Designing a minibinder for a DUF7674 family protein

The target, a DUF7674 family protein from Sphingobacterium (possibly one domain of it): MKKLNYVRASYYIAQHFSAIRMEVKQLRRQRNFAGVLQALINHLRELQTLGDLDLISRHLNYLGRIHAKGNAYVQYLMENLFVRSLRSFQRLVSPEAWQELYRKMPKLFIAVYEKQINEQRIQII

The starting design, a 77-residue minibinder: MKELAKKMINMSEEEIKKALSKYFGGILSKAQIEQLAKLVAKFIKLFKKDNEMDPETEIFLVNNLEQFIKAYLNYVQ

Computed backbone of the complex, before any changes:
């Protein structure tokens, strides 16, 4: 199977995330995958205010599959925009909610997240 | 920021670091500027691998890069 470029990744994201579909389609037409990922981040923040942890977990695992099948550009942006944003997302939820989300999170997202936290801790110091 | 992004798409990582230092030196730490320069340089490289560059595609690269930098700035805060 051919790896997903950002056009195909954006298409699948639009199909899966009905609440932001029109915004994602517009950003895809602008070749703005960074914007697509920001829309996803904003949407997950909205979902956490509603307390739907199961839906957030399902969305994270879907995005993990997009990441795993993506080409280098898709993977790079998902790691350095989407996964990197999870630090601020963690601060919005309770420790118990975060532990549940973390336990179910895609393994590659966890590996990238922990590497990024360790790198930031060193740079801040 | 759009003018900075336009200049950076043809710069080396070291030139990008110098440009970011001038633009963000009062806002970002030296370590954050170095991190952002590495991220920007690789973003540009991977975008160019994924796209044949022409004037229209260059505009999309500039717009994407601007969004990427804005997202980074939101993240470090």
């Amino acid at each position: 199977m051919k790896k997903l470029n950002y056009v195909r990744a954006s298409y699948y994201i639009a199909q899966h995330f009905s609440a932001i579909r029109m915004e994602v389609k517009q950003l895809r037409r602008q070749r703005n995958f960074a914007g697509v990922l920001q829309a996803l981040i904003n949407h997950l923040r909205e979902l956490q205010t509603l307390g739907d942890l199961d839906l957030i977990s399902r969305h994270l695992n879907y995005l993990g599959r997009i990441h795993a099948k993506g080409n280098a550009y898709v993977q790079y942006l998902m790691e350095n925009l989407f996964v990197r944003s999870l630090r601020s997302f963690q601060r919005l939820v309770s420790p118990e909610a975060w532990q549940e989300l973390y336990r179910k999170m895609p393994k590659l997202f966890i590996a990238v997240y922990e590497k990024q936290i360790n790198e930031q801790r060193i740079q801040i110091i | 920021m759009k003018e900075l992004a336009k200049k950076m798409i043809n710069m080396s990582e070291e030139e990008i670091k110098k440009a970011l230092s001038k633009y963000f030196g009062g806002i970002l730490s030296k370590a954050q500027i170095e991190q952002l320069a590495k991220l920007v340089a690789k973003f540009i490289k991977l975008f160019k691998k994924d796209n044949e560059m022409d004037p229209e595609t260059e505009i999309f690269l500039v717009n994407n890069l601007e969004q990427f930098i804005k997202a980074y700035l939101n993240y470090v805060q």

The site is mostly helical. The binder's helix 3 lies against target Ala72, Tyr73 and Tyr76, a largely aromatic surface. Helix 4 runs from the target's Arg31–Asn32 loop, past target Leu77 and Leu81, to target Arg84. All structures and outcomes here are computed, not measured. Each step makes substitutions in the working design, meaning the best binder so far.

1. We begin with p.Phe43Ala/p.Phe60Ile. Binder Phe43, in helix 3, rests on target Tyr73 and Leu77, while Phe60, in helix 4, meets target Gln30 and Arg31. Our model estimates that the pair greatly boosts binding. Ala43 now touches target Tyr76, Ile60 keeps target Arg31, and binder Phe47 reaches target Tyr6. Smaller side chains may let the helices settle closer, though neither substitution can claim the credit alone. Both are carried forward.

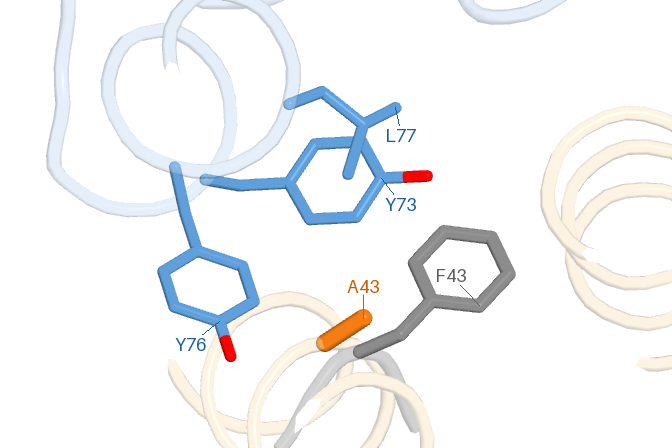
The p.Phe43Ala substitution, with the old side chain in gray, the new one in orange, and target Tyr73, Tyr76 and Leu77 in blue. In every panel, a dashed line is a polar contact in that particular model; the description keeps to bonds found in a majority of the models.

2. Next is p.Leu39Met/p.Leu46Tyr, in helix 3. Leu39 hydrogen-bonds through its backbone to target Tyr76 and touches target Asn80; Leu46 sits against target Ala72, Tyr73 and Tyr76. Modeling suggests that the binder loses affinity. Met39 reaches target Arg84 but lacks the hydrogen bond, and Tyr46 finds no new partners. The lost bond or the added bulk could be responsible.

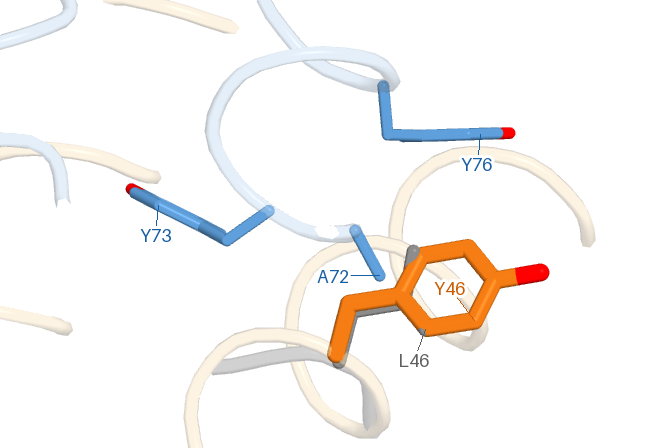
The p.Leu46Tyr substitution beside target Ala72, Tyr73 and Tyr76.

3. The substitutions p.Leu39Ala/p.Ile60Leu/p.Val76Leu revisit Leu39, along with Ile60, which lies on target Arg31, and Val76, which grazes target Gln120 from the end of helix 4. Relative to the working design, this is predicted to be a far poorer binder. Ala39 hardly reaches target Tyr76, Leu60 keeps target Arg31, and Leu76 has no lasting contact. Binder Asn64 loses its hold on target Asn32 and Ala34, suggesting that helix 4 sits less well.

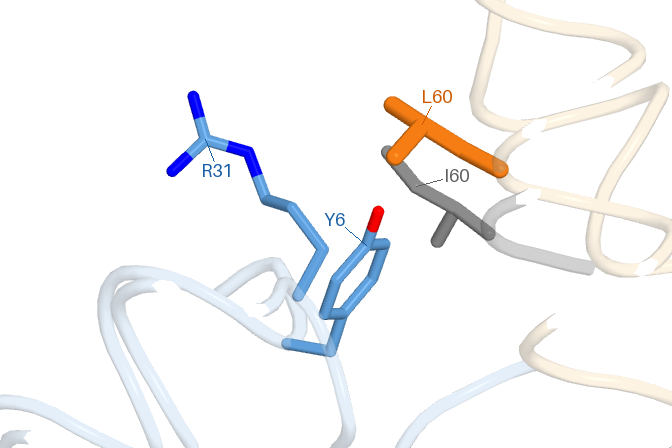
The p.Ile60Leu substitution with target Tyr6 and Arg31.

4. The binder receives p.Leu46Phe/p.Tyr72Ala. Leu46 covers target Ala72, Tyr73 and Tyr76, while Tyr72, in helix 4, only brushes target Arg84. The computed outcome for binding is a steep decline. Phe46 keeps the same neighbors, binder Ala72 skims target Leu81, and helix 4 loses packing against target Ala34 and Gln38. A ring may fit poorly at position 46, or Tyr72 may support the binder's fold; the contacts do not settle it.

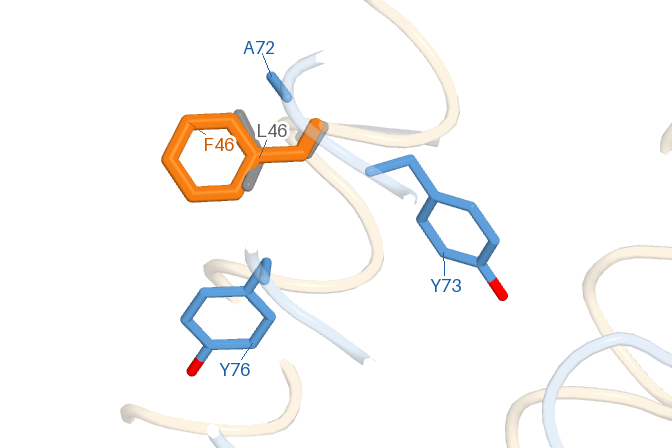
The p.Leu46Phe substitution against target Ala72, Tyr73 and Tyr76.

5. Within helix 3, p.Ala31Tyr/p.Lys42Phe/p.Ala43Tyr replaces Ala31, which touches target Gln123, and Lys42 and Ala43, both on target Tyr76. In this variant, predicted recognition of the target is much poorer. Tyr31 and Phe42 keep the old partners, while Tyr43 hydrogen-bonds to target Tyr73 and reaches target Leu77. Binder Phe47, however, loses target Tyr6. That contact was also absent with Phe43, so a ring at position 43 may prop the surfaces apart.

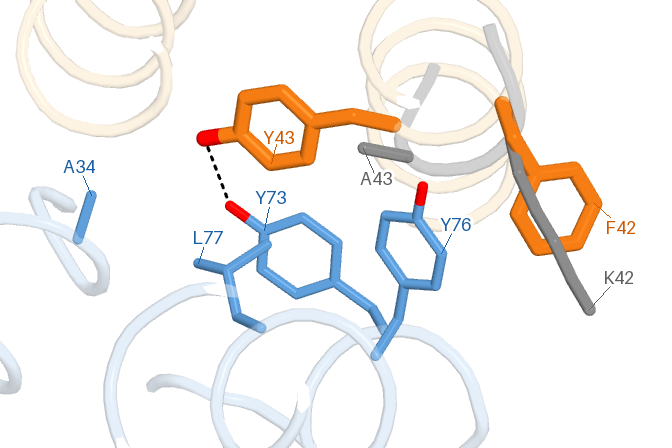
The p.Lys42Phe/p.Ala43Tyr substitutions with target Ala34, Tyr73, Tyr76 and Leu77.

6. This step is p.Asn64His, in helix 4. Asn64 hydrogen-bonds to the backbone of target Arg31, Phe33 and Ala34 and touches target Asn32. Predicted affinity for the target: improved. His64 keeps the bonds to target Arg31 and Phe33, adds one to target Tyr73, and nestles among target Tyr6, Asn32, Phe33 and Ala34. Its ring probably suits this spot by combining hydrogen bonding with a flat packing surface. His64 joins the working design.

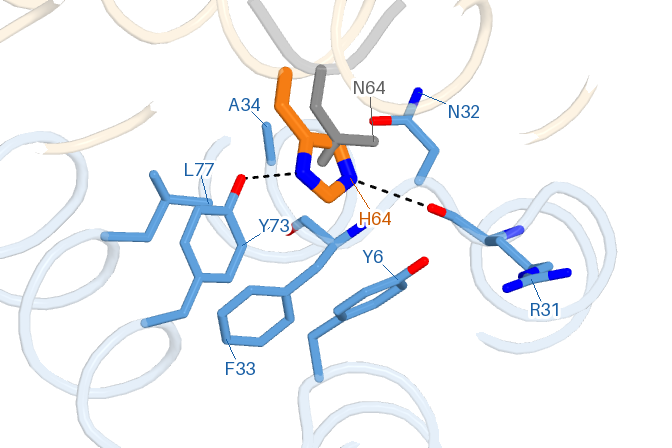
The p.Asn64His substitution among target Tyr6, Arg31, Asn32, Phe33, Ala34 and Tyr73.

7. Next door, p.Asn63Asp puts a negative charge on a residue that just brushes target Asn32. Our model estimates that binding is essentially unchanged. Asp63 only grazes target Asn32 and Ala34, and is probably too peripheral to matter. The working design keeps Asn63.

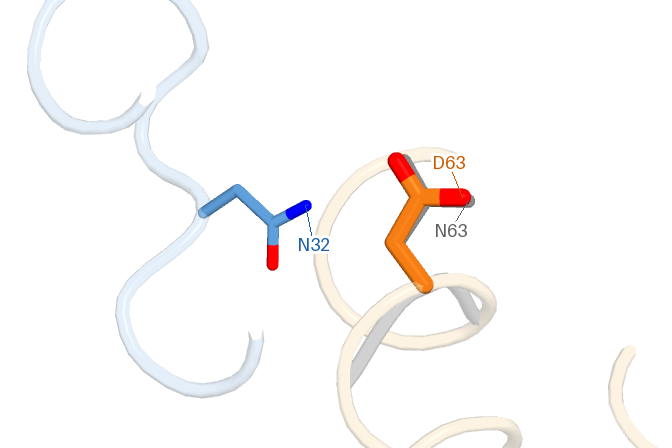
The p.Asn63Asp substitution near target Asn32.

8. Along helix 4 comes p.Val62Thr/p.Gln67Val/p.Ala71Asn. Val62 has no stable target contact, Gln67 touches target Ala34, and Ala71 rests on target Leu81. Modeling suggests that the binder gains affinity. Thr62 stays out of the interface, Val67 covers target Ala34 and Gly35, and binder Asn71 adds a hydrogen bond to target Gln38. Compact valine may suit those small target residues, but this step cannot separate the effects. All three substitutions are kept.

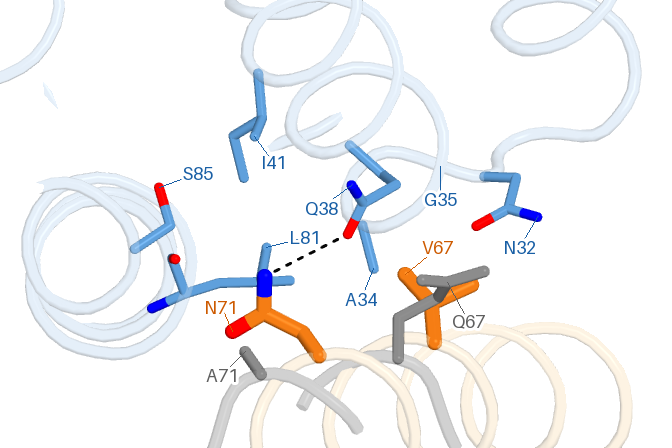
The p.Gln67Val/p.Ala71Asn substitutions with target Ala34, Gly35, Gln38 and Leu81.

9. In helix 3, p.Phe47Lys replaces the ring lying against target Tyr6 and Tyr73. Relative to the working design, the result is expected to be a far poorer binder. Lys47 still touches both tyrosines, but nearby packing slips, including binder Ile60 on target Tyr6. A flexible, charged chain is probably a poor stand-in for a ring among aromatic neighbors.

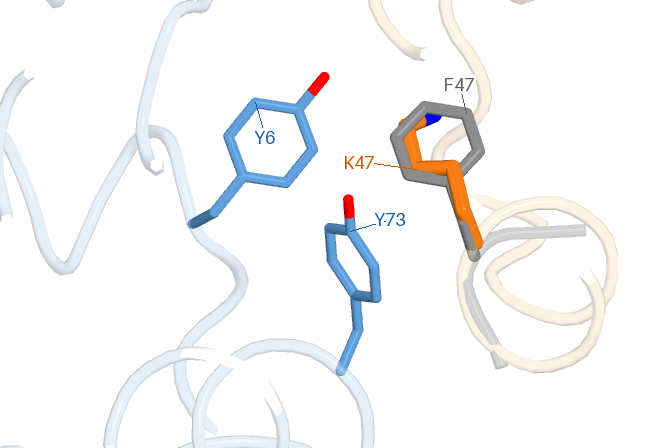
The p.Phe47Lys substitution beside target Tyr6 and Tyr73.

10. The binder receives p.Asn71Ala, reverting the residue that hydrogen-bonds to target Gln38 and touches target Leu81. The computed outcome is no appreciable change in binding. Ala71 keeps the leucine contact without the bond, so the gain in step 8 probably owes more to Val67, or possibly Thr62. The working design retains Asn71.

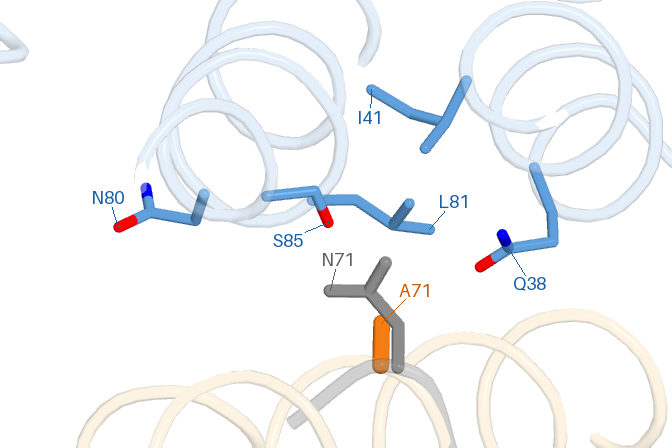
The p.Asn71Ala substitution with target Gln38, Ile41 and Leu81.

11. The pair p.Gln35Glu/p.Lys38Arg alters helix 3, where Gln35 skims target Arg84, Gln120 and Gln123, and Lys38 grazes target Tyr76. Predicted recognition of the target is about equal to that of the working design. Glu35 forms a salt bridge with target Arg84, while Arg38 makes only glancing contacts. Competition from water may leave such a peripheral bridge worth little. Neither substitution is kept.

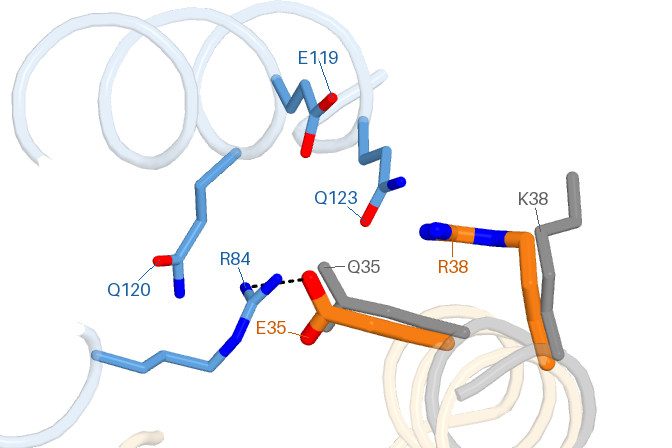
The p.Gln35Glu/p.Lys38Arg substitutions near target Arg84, Glu119, Gln120 and Gln123.

12. This step is p.Gln35Val/p.Phe47Val/p.Gln77Leu. Gln35 is peripheral, Phe47 lies against target Tyr6 and Tyr73, and the binder's terminal Gln77 has no lasting contact. Predicted affinity: much worse. The model cannot place this variant reliably, so its contacts are unknown. Losing the Phe47 ring is a likely cause given step 9, though the other substitutions may contribute.

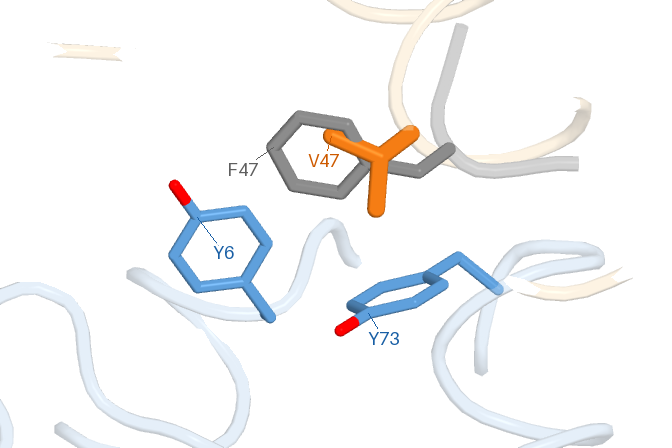
The p.Phe47Val substitution with target Tyr6 and Tyr73.

13. With p.Leu46Arg/p.Asn71Asp, charges replace Leu46, on target Ala72, Tyr73 and Tyr76, and binder Asn71, on target Gln38 and Leu81. Our model estimates that binding diminishes. Arg46 keeps the same neighbors, and Asp71 loses the bond to target Gln38. That bond was dispensable in step 10, so the likelier cost is placing charge against nonpolar surface at either position.

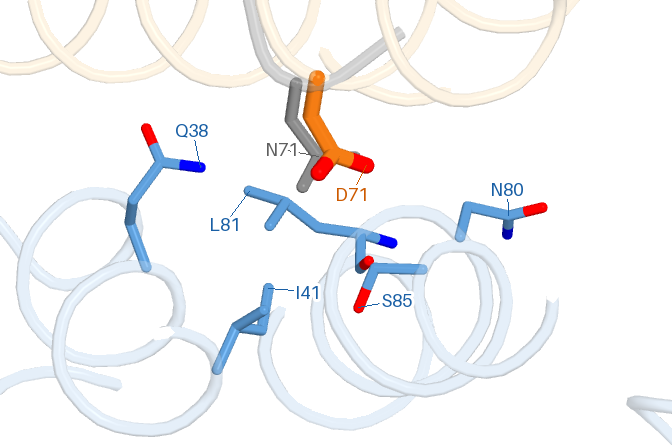
The p.Asn71Asp substitution beside target Gln38, Ile41 and Leu81.

14. Next, p.Leu39Ser shortens the helix 3 residue that touches target Asn80 and bonds through its backbone to target Tyr76. Modeling suggests that the binder roughly retains its affinity. Ser39 loses target Asn80 but keeps the hydrogen bond, and binder Asn71 gains bonds to target Arg84 and Ser85. The backbone bond, missing in steps 2 and 3, may matter more than side-chain size. Leu39 stays.

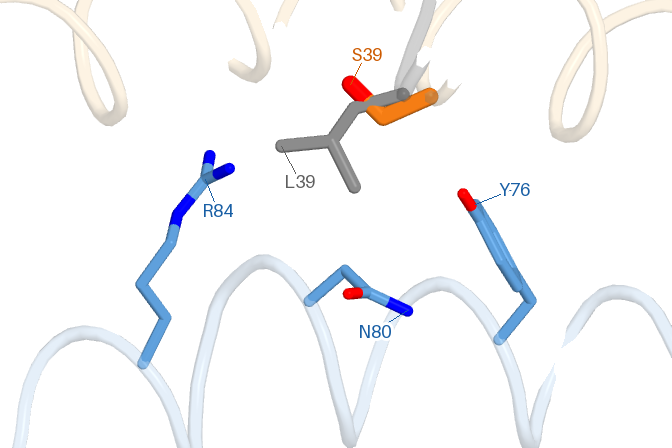
The p.Leu39Ser substitution with target Tyr76, Asn80 and Arg84.

15. The set p.Phe47Leu/p.Val67Ala/p.Tyr75Leu trims Phe47, on target Tyr6 and Tyr73; Val67, on target Ala34 and Gly35; and helix 4's Tyr75, which lies on target Arg84 and hydrogen-bonds to target Arg87. This makes a far poorer predicted binder than the working design. Leu47 keeps both tyrosines, Ala67 scarcely reaches the target, and Leu75 touches target Arg84 and Ser85 without the bond. Binder His64 also loses its bond to target Phe33, suggesting a loosening spread across the interface.

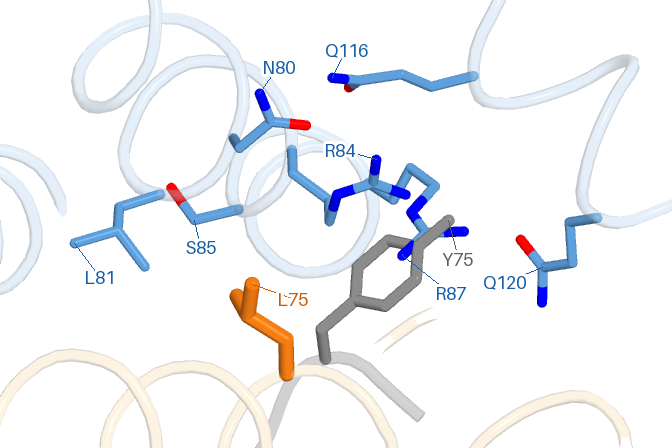
The p.Tyr75Leu substitution near target Arg84, Ser85 and Arg87.

16. The binder receives p.Lys38Arg/p.Lys42Ala/p.Phe68Gln. Lys38 grazes target Tyr76, Lys42 lies against it, and Phe68, in helix 4, covers target Leu77, Asn80 and Leu81. The computed outcome for binding is a decline. Arg38 stays peripheral and Ala42 still meets target Tyr76, but Gln68 keeps only target Leu81. Lost hydrophobic cover at position 68 is a plausible cause, though it is not tested alone.

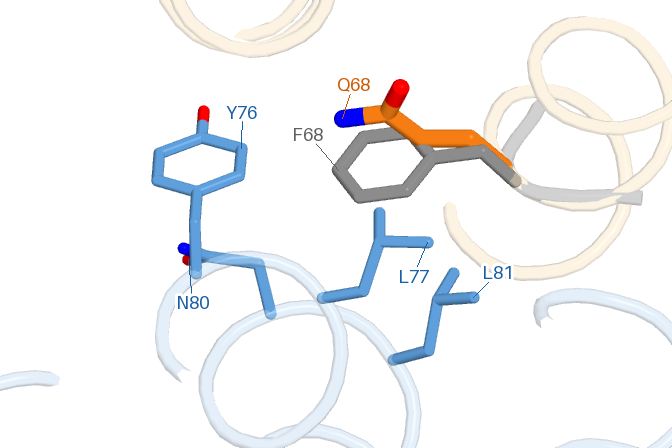
The p.Phe68Gln substitution with target Tyr76, Leu77, Asn80 and Leu81.

The best design overall comes from step 8 and is predicted to bind far better than the start. It carries p.Phe43Ala/p.Phe60Ile/p.Val62Thr/p.Asn64His/p.Gln67Val/p.Ala71Asn.

Its sequence: MKELAKKMINMSEEEIKKALSKYFGGILSKAQIEQLAKLVAKAIKLFKKDNEMDPETEIILTNHLEVFIKNYLNYVQ

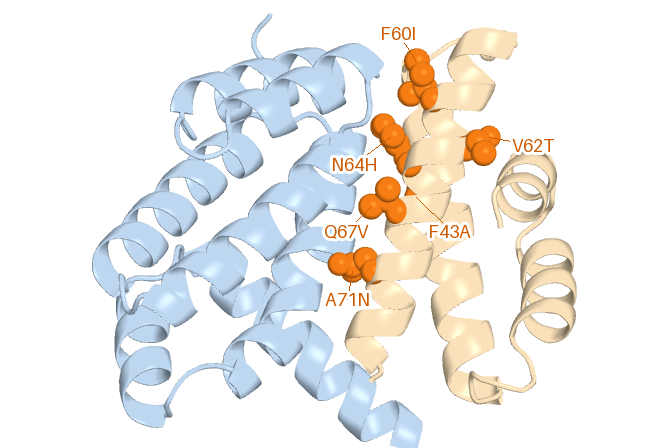
The final complex, with the target in pale blue, the binder in pale orange, and side chains that differ from the start as orange spheres.

What does this target want from a binder? The predictions most clearly favor two rings against target Tyr6 and Tyr73: phenylalanine at binder position 47, and histidine at 64, which also hydrogen-bonds to the target's backbone. Single substitutions support both.

With less certainty, since they were tested in combination, the predictions favor alanine at binder position 43, isoleucine at 60, valine at 67, leucine at 46, phenylalanine at 68 over the target's leucines, and tyrosine at 75 beside its arginines. Position 39 accepts leucine or serine, both preserving the backbone bond to target Tyr76, and position 71 accepts asparagine or alanine.

The predictions disfavor lysine at binder position 47, along with combinations that shrink that residue, put rings at 43 or 46, or bring charge to 46 and 71. Extra polar bonds at the rim offer little computed benefit compared with a close fit around the target's tyrosines.